Researcher: The target is a RelE family toxin of a type II toxin-antitoxin system from Planococcaceae, possibly one domain of it: MLKILLDKQPRKFLQKQEKSVQLRIYNALQGLKEIPPVGDIRKMQGRQDSYRLRVGTYRAIYTIDYVSETVHILTIDNRGSIY

The starting nanobody is: QVQLVESGGGPVEAGGSLRLSCAASGRTSSIKLMAWFRQAPGKEREFLSVLVWSSGRASIADSVKGRFTMSRDPAKITVYLQMNGLKPEDTAVYYCAASSSSFFNVGYSDGESLDWGQGTQVTVSS

Computed backbone of the complex, before any changes:
């Protein structure tokens, strides 16, 4: 029922990764389509309706909109990176 | 701002059915989503279903899909949870919730942004 929509930043971030990393993150994102979502999930501080999915050293910030039935992936980054 | 009153709980035999109601009052024009949760003693609160108020569309948690359904009566500003094929593990306090936001991370909400009812006890015996 739910579908995943990647914003511009997550799309660009994934395009730069090795294929094994792309697949690993992609598979983890599919867990967010479940009801309730499955994964290493935490609530974001100070942001209503936004949550964090961790995948190893990577994290994806997302929100779920039940009117559009969409999981919006807002950002993906690598927390193990100094930059 | 929104008051919610659940009803329809009680004892029921395994395999039986029960229909819960949740009537909303107060600032009901702000409601965008209505949801059902449950909490068994010593367990975390479990999401069961969410309904988009404007359309009446409902999403049901995978753990109860096929047995539970959610619906509404817009004239009474009331939502229902129809529970069929009840099992002892369905024993819990069932809670109704309302949100003025269309955004809701089911299963991970701590309830700070929701209006909650008082709960209604469902007890399923073998």
């Amino acid at each position: 029922m739910l579908k995943i929509l990647l914003d511009k930043q997550p799309r660009k971030f994934l395009q730069k990764q090795e294929k094994s990393v792309q697949l690993r993150i992609y598979n983890a994102l599919q867990g967010l389509k479940e009801i309730p979502p499955v994964g290493d999930i935490r609530k974001m501080q100070g942001r209503q309706d936004s949550y964090r999915l961790r995948v190893g050293t990577y994290r994806a910030i997302y929100t779920i909109d039940y009117v559009s039935e969409t999981v919006h992936i807002l950002t993906i980054d690598n927390r193990g990176s100094i930059y | 701002q929104v008051q919610l009153v659940e009803s329809g709980g009680g004892p029921v035999e395994a395999g039986g059915s029960l229909r819960l109601s949740c009537a909303a009052s107060g600032r009901t024009s702000s409601i965008k989503l209505m949801a059902w949760f449950r909490q068994a003693p010593g367990k975390e609160r479990e999401f069961l279903s969410v309904l988009v108020w404007s359309s009446g569309r409902a999403s049901i948690a995978d753990s109860v899909k096929g047995r539970f359904t959610m619906s509404r009566d817009p004239a009474k500003i009331t939502v229902y949870l129809q529970m069929n094929g009840l099992k002892p593990e369905d024993t819990a306090v069932y809670y109704c919730a309302a949100s003025s936001s269309s955004f809701f991370n089911v299963g991970y909400s701590d309830g700070e942004s929701l209006d909650w009812g008082q709960g209604t006890q469902v007890t399923v015996s073998s």

How does it sit?

Modeller: It has no reliably predicted placement on the target. All structures and effects here are computed by comparing modelled interfaces, and none is measured. Numbering runs sequentially along each chain, without an antibody scheme.

Researcher: What do Phe103Ile and Phe104Leu do in the binder's CDR3?

Modeller: They are predicted to strengthen binding and become the current lead. A defined pose appears, with Ile103 against target Asp49, Ile64 and Asp65. Leu104 packs on target Tyr66 and hydrogen-bonds backbone to backbone with Ile64, a strand residue. Smaller side chains may let the backbones approach.

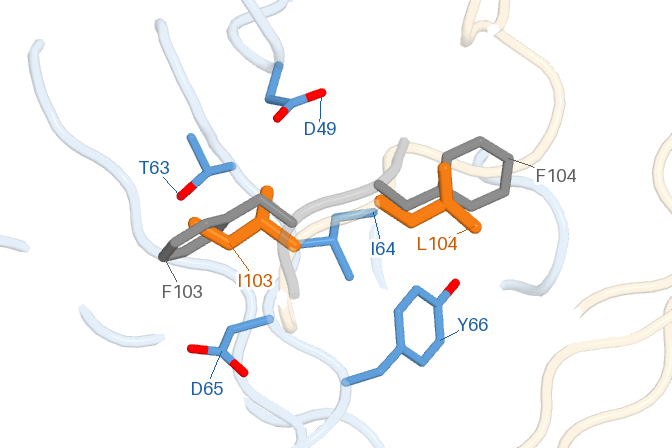
Phe103Ile and Phe104Leu near target Asp49, Ile64 and Tyr66, with old side chains gray, new ones orange and target residues blue. Each close-up shows one of several predicted models, with close polar atoms joined by dashes; the discussion ignores those that don't recur across predictions.

Researcher: And Val52Asn in CDR2, with Asn105Pro?

Modeller: Predicted binding weakens, and the pose becomes uncertain. Val52 lies against target Tyr66 and Val67 in the lead, while Asn105 touches target Tyr51 and hydrogen-bonds to Tyr62. Asparagine is less suited to nonpolar packing and proline cannot donate hydrogen bonds, so either could be responsible.

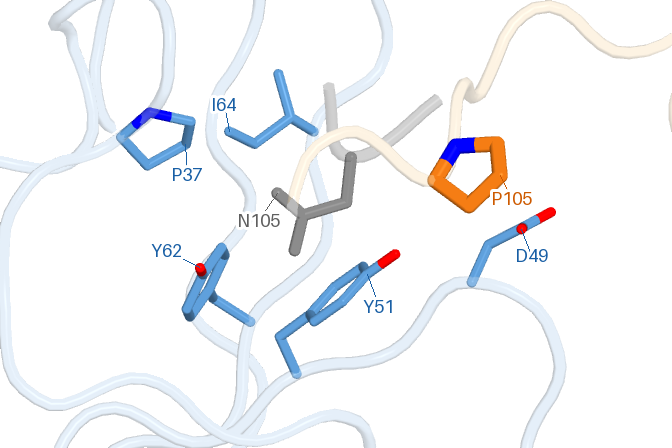
Asn105Pro beside target Tyr51 and Tyr62.

Researcher: What about Ser59Phe with Val106Pro?

Modeller: This pair is predicted to bind far more tightly and becomes the current lead. Where serine only grazes the target, CDR2's Phe59 rests against Ile35, Tyr66 and Glu69. Pro106 keeps valine's contact with target Tyr66 and trades Pro36 for Pro37. Covering this largely nonpolar surface plausibly outweighs binder Arg57's lost hydrogen bonds to the target backbone.

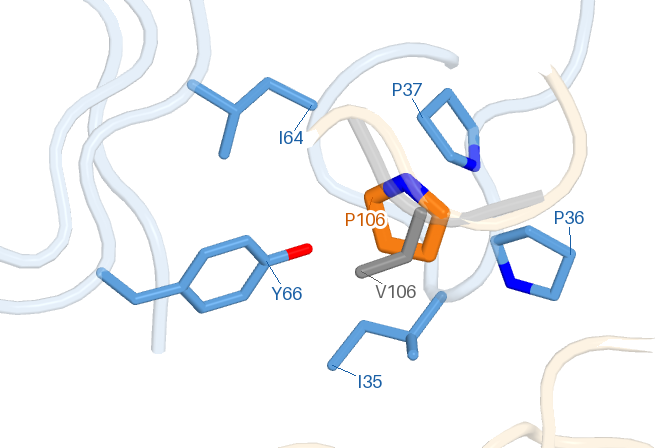
Val106Pro among target Pro36, Pro37 and Tyr66.

Researcher: How do Ile103Phe and Gly107Lys compare?

Modeller: They are predicted to weaken binding. Phe103 touches target Thr63 in place of Ile64, Lys107 reaches target Ile41, and binder Tyr108 gains a hydrogen bond to that residue's backbone. These contacts do not explain the decline.

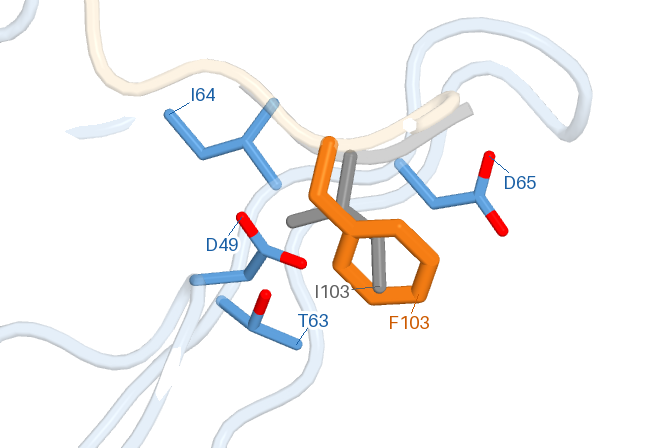
Ile103Phe near target Asp49, Thr63 and Asp65.

Researcher: Suppose the mutations are Ser55Thr, Phe59Ser, Ile103Arg and Tyr108Phe?

Modeller: Weaker binding is predicted. Arg103 adds a salt bridge with target Asp65, but Ser59 gives up the ring's packing. Phe108, lacking a hydroxyl, loses the hydrogen bond to target Pro37's backbone, and binder Asn105 stops packing on target Tyr62. Position 55 has no stable contact either way.

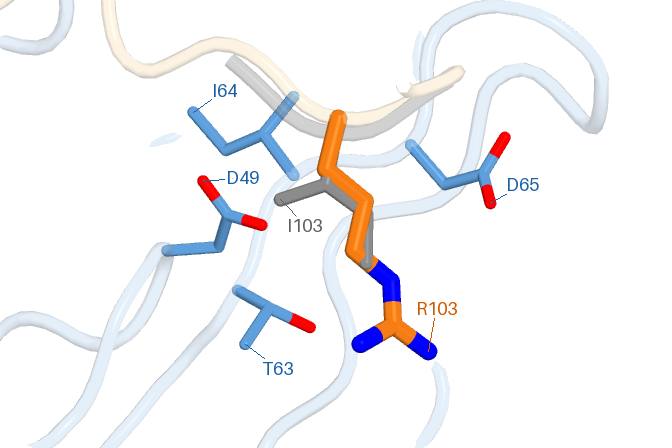
Ile103Arg near target Asp49 and Asp65.

Researcher: What happens with Ser101His and Pro106Met?

Modeller: The variant is predicted to bind more weakly. His101 loses serine's faint contact with target Asp49, and Met106 touches target Pro36 and Pro37 but leaves Tyr66. Binder Asn105 swaps target Tyr62 for the backbone of Asp49 and Ile64, suggesting that CDR3 shifts without proline's constraint.

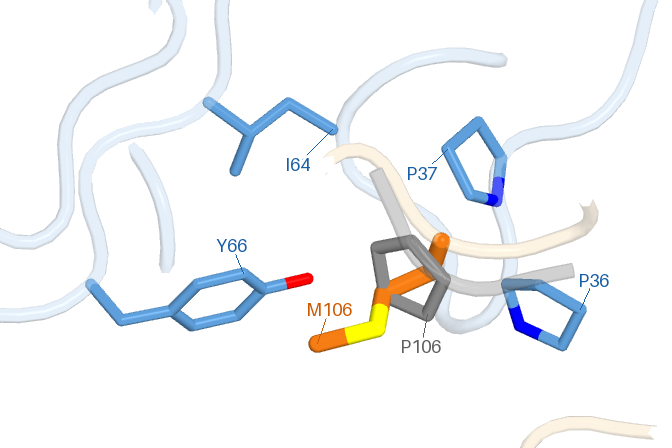
Pro106Met among target Pro36, Pro37 and Tyr66.

Researcher: And Leu33Met in CDR1, with Asn105Tyr?

Modeller: Predicted binding falls sharply. Met33 touches target Tyr66 just as leucine does. Tyr105 keeps target Tyr51 but loses Tyr62, and binder Ser102 loses its hydrogen bond to target Asp65. The larger ring may disturb its neighbours.

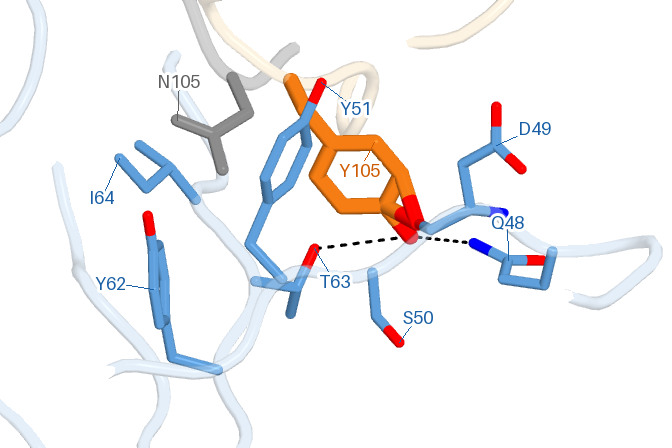
Asn105Tyr near target Tyr51 and Tyr62.

Researcher: How about Asn105Ile and Glu112Arg?

Modeller: These are predicted to weaken binding greatly. Ile105 lies against target Ser50 and Tyr51, but its nonpolar side chain cannot hydrogen-bond to Tyr62. Position 112 only moves from brushing target Lys43 to brushing Gln48, so position 105 seems the likelier cause.

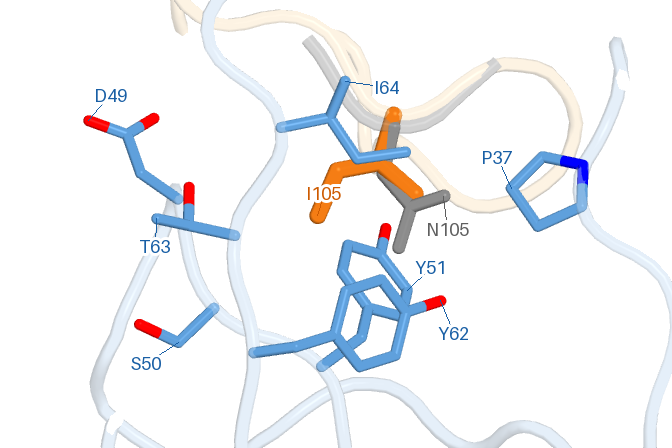
Asn105Ile near target Ser50, Tyr51 and Tyr62.

Researcher: What comes of Phe59Arg, Asn105Tyr, Tyr108Ile and Asp110Glu?

Modeller: Much weaker binding is expected. Arg59 forms a salt bridge with target Glu69 but leaves Tyr66. Ile108 retains only target Tyr51, losing Pro37 and Ile41, and Glu110 loses a faint contact with Tyr51. Here Tyr105 does hydrogen-bond to target Tyr62, so that bond alone is not enough.

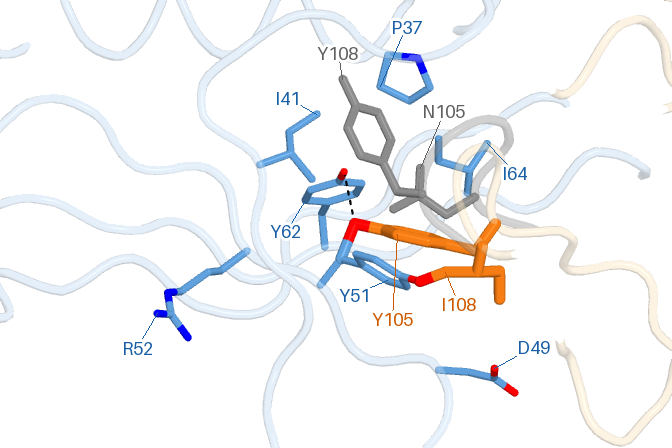
Asn105Tyr and Tyr108Ile near target Ile41, Tyr51 and Tyr62.

Researcher: What about Leu104Ile with Tyr108Lys?

Modeller: The pair is predicted to bind far more weakly. Ile104 preserves leucine's contacts. Lys108 packs on target Tyr51 and hydrogen-bonds to it through its own backbone, but abandons Pro37 and Ile41. A slender, charged chain probably covers that patch less well than a ring.

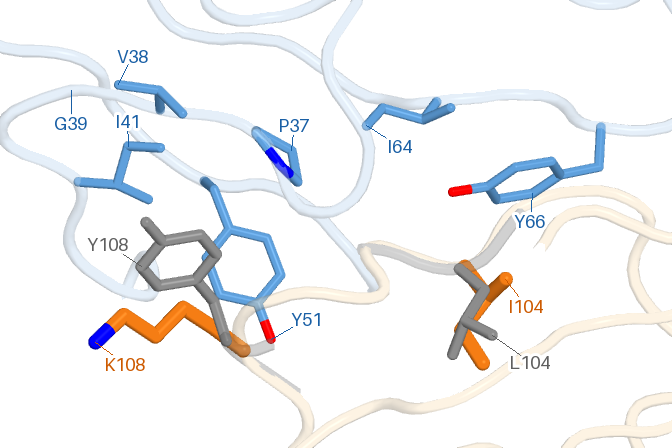
Tyr108Lys and Leu104Ile near target Ile41, Tyr51 and Tyr66.

Researcher: And a round with Phe59Ser, Ile103Phe, Tyr108Pro and Ser113Gly?

Modeller: It is predicted to weaken binding substantially. Ser59 hardly reaches the target, Pro108 and Gly113 make no lasting contact, and Phe103 again trades target Ile64 for Thr63. Binder Arg57 regains its bonds to the backbone of target Tyr66 and Val67, apparently poor compensation for the aromatic packing at 59 and 108.

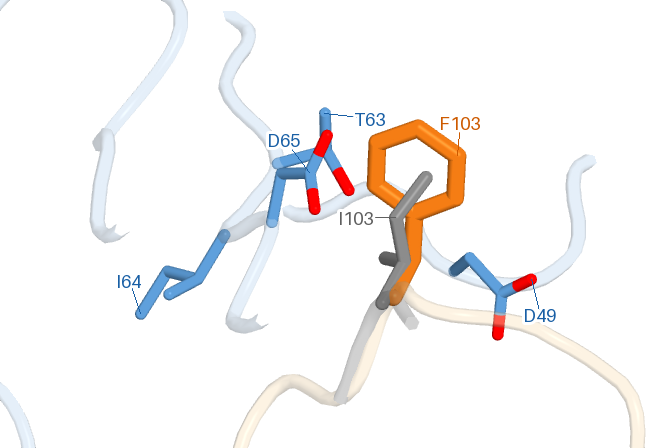
Ile103Phe beside target Thr63, Ile64 and Asp65.

Researcher: How do Phe59Ser, Ser102Asn, Pro106Phe and Tyr108Pro fare?

Modeller: They too are predicted to bind much more weakly. The same aromatic packing disappears. Asn102 keeps serine's backbone pairing with target Tyr66 but loses the hydrogen bond to Asp65. Phe106 leaves target Pro37 while its backbone bonds to Tyr51, and binder Asn105 leaves target Tyr62. No single loss can take the blame.

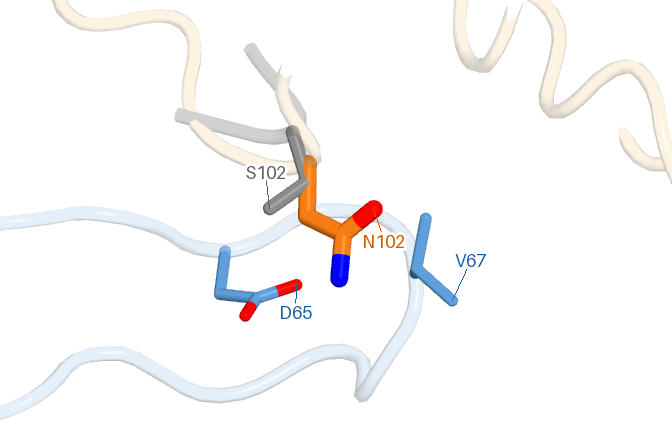
Ser102Asn beside target Asp65 and Val67.

Researcher: What do Val52Ile and Ser102Leu do?

Modeller: Predicted binding drops steeply. Ile52 keeps valine's contacts, but Leu102 loses the hydrogen bonds to target Asp65 and Tyr66. Binder Leu104 loses its backbone pairing with target Ile64, bonding to Tyr66 instead, and binder Leu33 comes off Tyr66. Leucine's bulk may displace CDR3 from the strand.

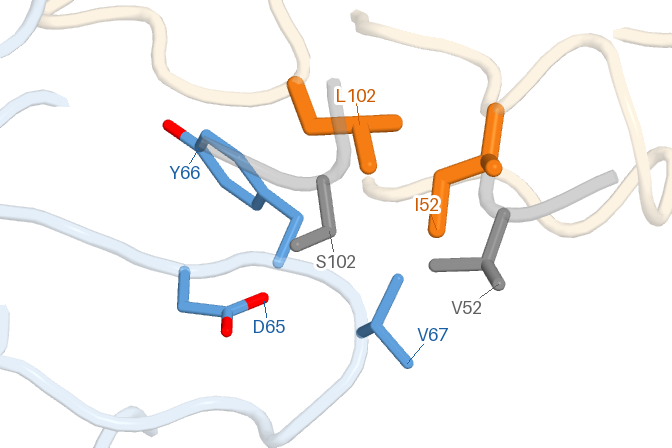
Ser102Leu and Val52Ile near target Asp65, Tyr66 and Val67.

Researcher: And Val52Phe, Phe59Trp, Ser102Tyr and Tyr108Phe?

Modeller: The set is predicted to weaken binding severely, leaving no dependable pose. Positions 52, 59 and 102 all adjoin target Tyr66 in the lead, so enlarging them together may crowd it, though there are no new contacts to check.

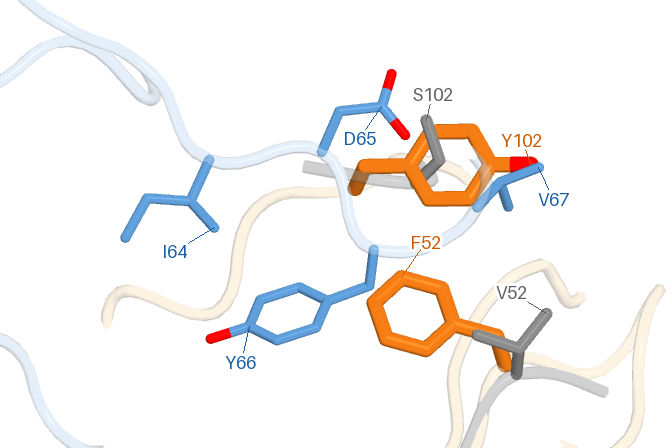
Ser102Tyr and Val52Phe, laid onto the earlier design's pose, near target Asp65, Tyr66 and Val67.

Researcher: What about Ser55Thr, Ser99Lys, Gly107Arg and Gly111Ser?

Modeller: This variant is predicted to bind more tightly and becomes the current lead. Lys99 forms a salt bridge with target Asp49, where serine has no stable contact. Unlike glycine, which just skims target Pro36, Arg107 lies along Pro37 and hydrogen-bonds to Gly39's backbone. Binder Tyr108 gains a bond to target Ile41's backbone. Positions 55 and 111 stay out of steady contact, so the long basic side chains are the likely contributors.

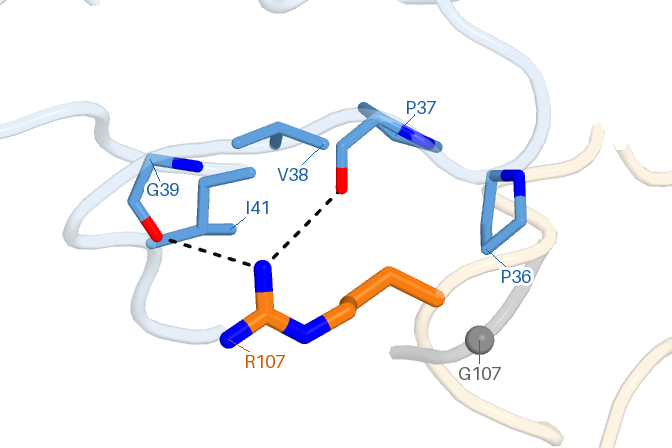
Gly107Arg near target Pro37 and Gly39.

Researcher: And Arg57Tyr with Pro106Leu?

Modeller: A large loss of binding is predicted. Uncharged Tyr57 forfeits arginine's salt bridge with target Glu69, Leu106 loses target Pro37, and binder Leu33 comes away from target Tyr66.

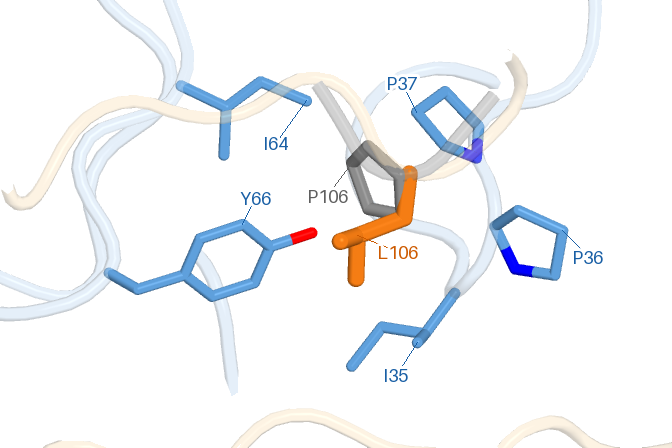
Pro106Leu among target Pro36, Pro37 and Tyr66.

Researcher: Which design comes out best?

Modeller: The one carrying Ser55Thr, Ser59Phe, Ser99Lys, Phe103Ile, Phe104Leu, Val106Pro, Gly107Arg and Gly111Ser. It has a confidently modelled interface and is predicted to bind far more tightly than the start. Its sequence is: QVQLVESGGGPVEAGGSLRLSCAASGRTSSIKLMAWFRQAPGKEREFLSVLVWSTGRAFIADSVKGRFTMSRDPAKITVYLQMNGLKPEDTAVYYCAAKSSSILNPRYSDSESLDWGQGTQVTVSS

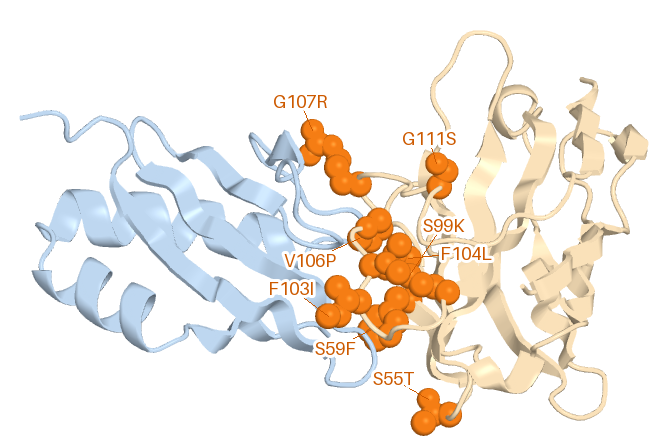
The final complex, with the target pale blue, the binder pale orange and side chains that differ from the start as orange spheres.

Researcher: What does this target want from a binder?

Modeller: The predictions favor surrounding target Tyr66 with nonpolar side chains: binder Leu33, Val50, Val52, Phe59, Leu104 and Pro106. They favor CDR3 pairing its backbone with target Ile64 and Tyr66, with aliphatic Ile103 flanked by Leu104 and a small Ser102 bonded to target Asp65. Compact, polar Asn105 suits target Tyr62, and Tyr108's ring suits target Ile41 and Tyr51.

Around that core, they favor opposite charges, with binder Arg57, Lys99 and Asp110 meeting target Glu69, Asp49 and Lys43, while Arg107 reaches the target's loop backbone. They disfavor enlarging 102, replacing Asn105 or Pro106, and removing the ring at 59 or 108, even when a salt bridge appears in exchange. Every round combines mutations, so these individual preferences remain inferences.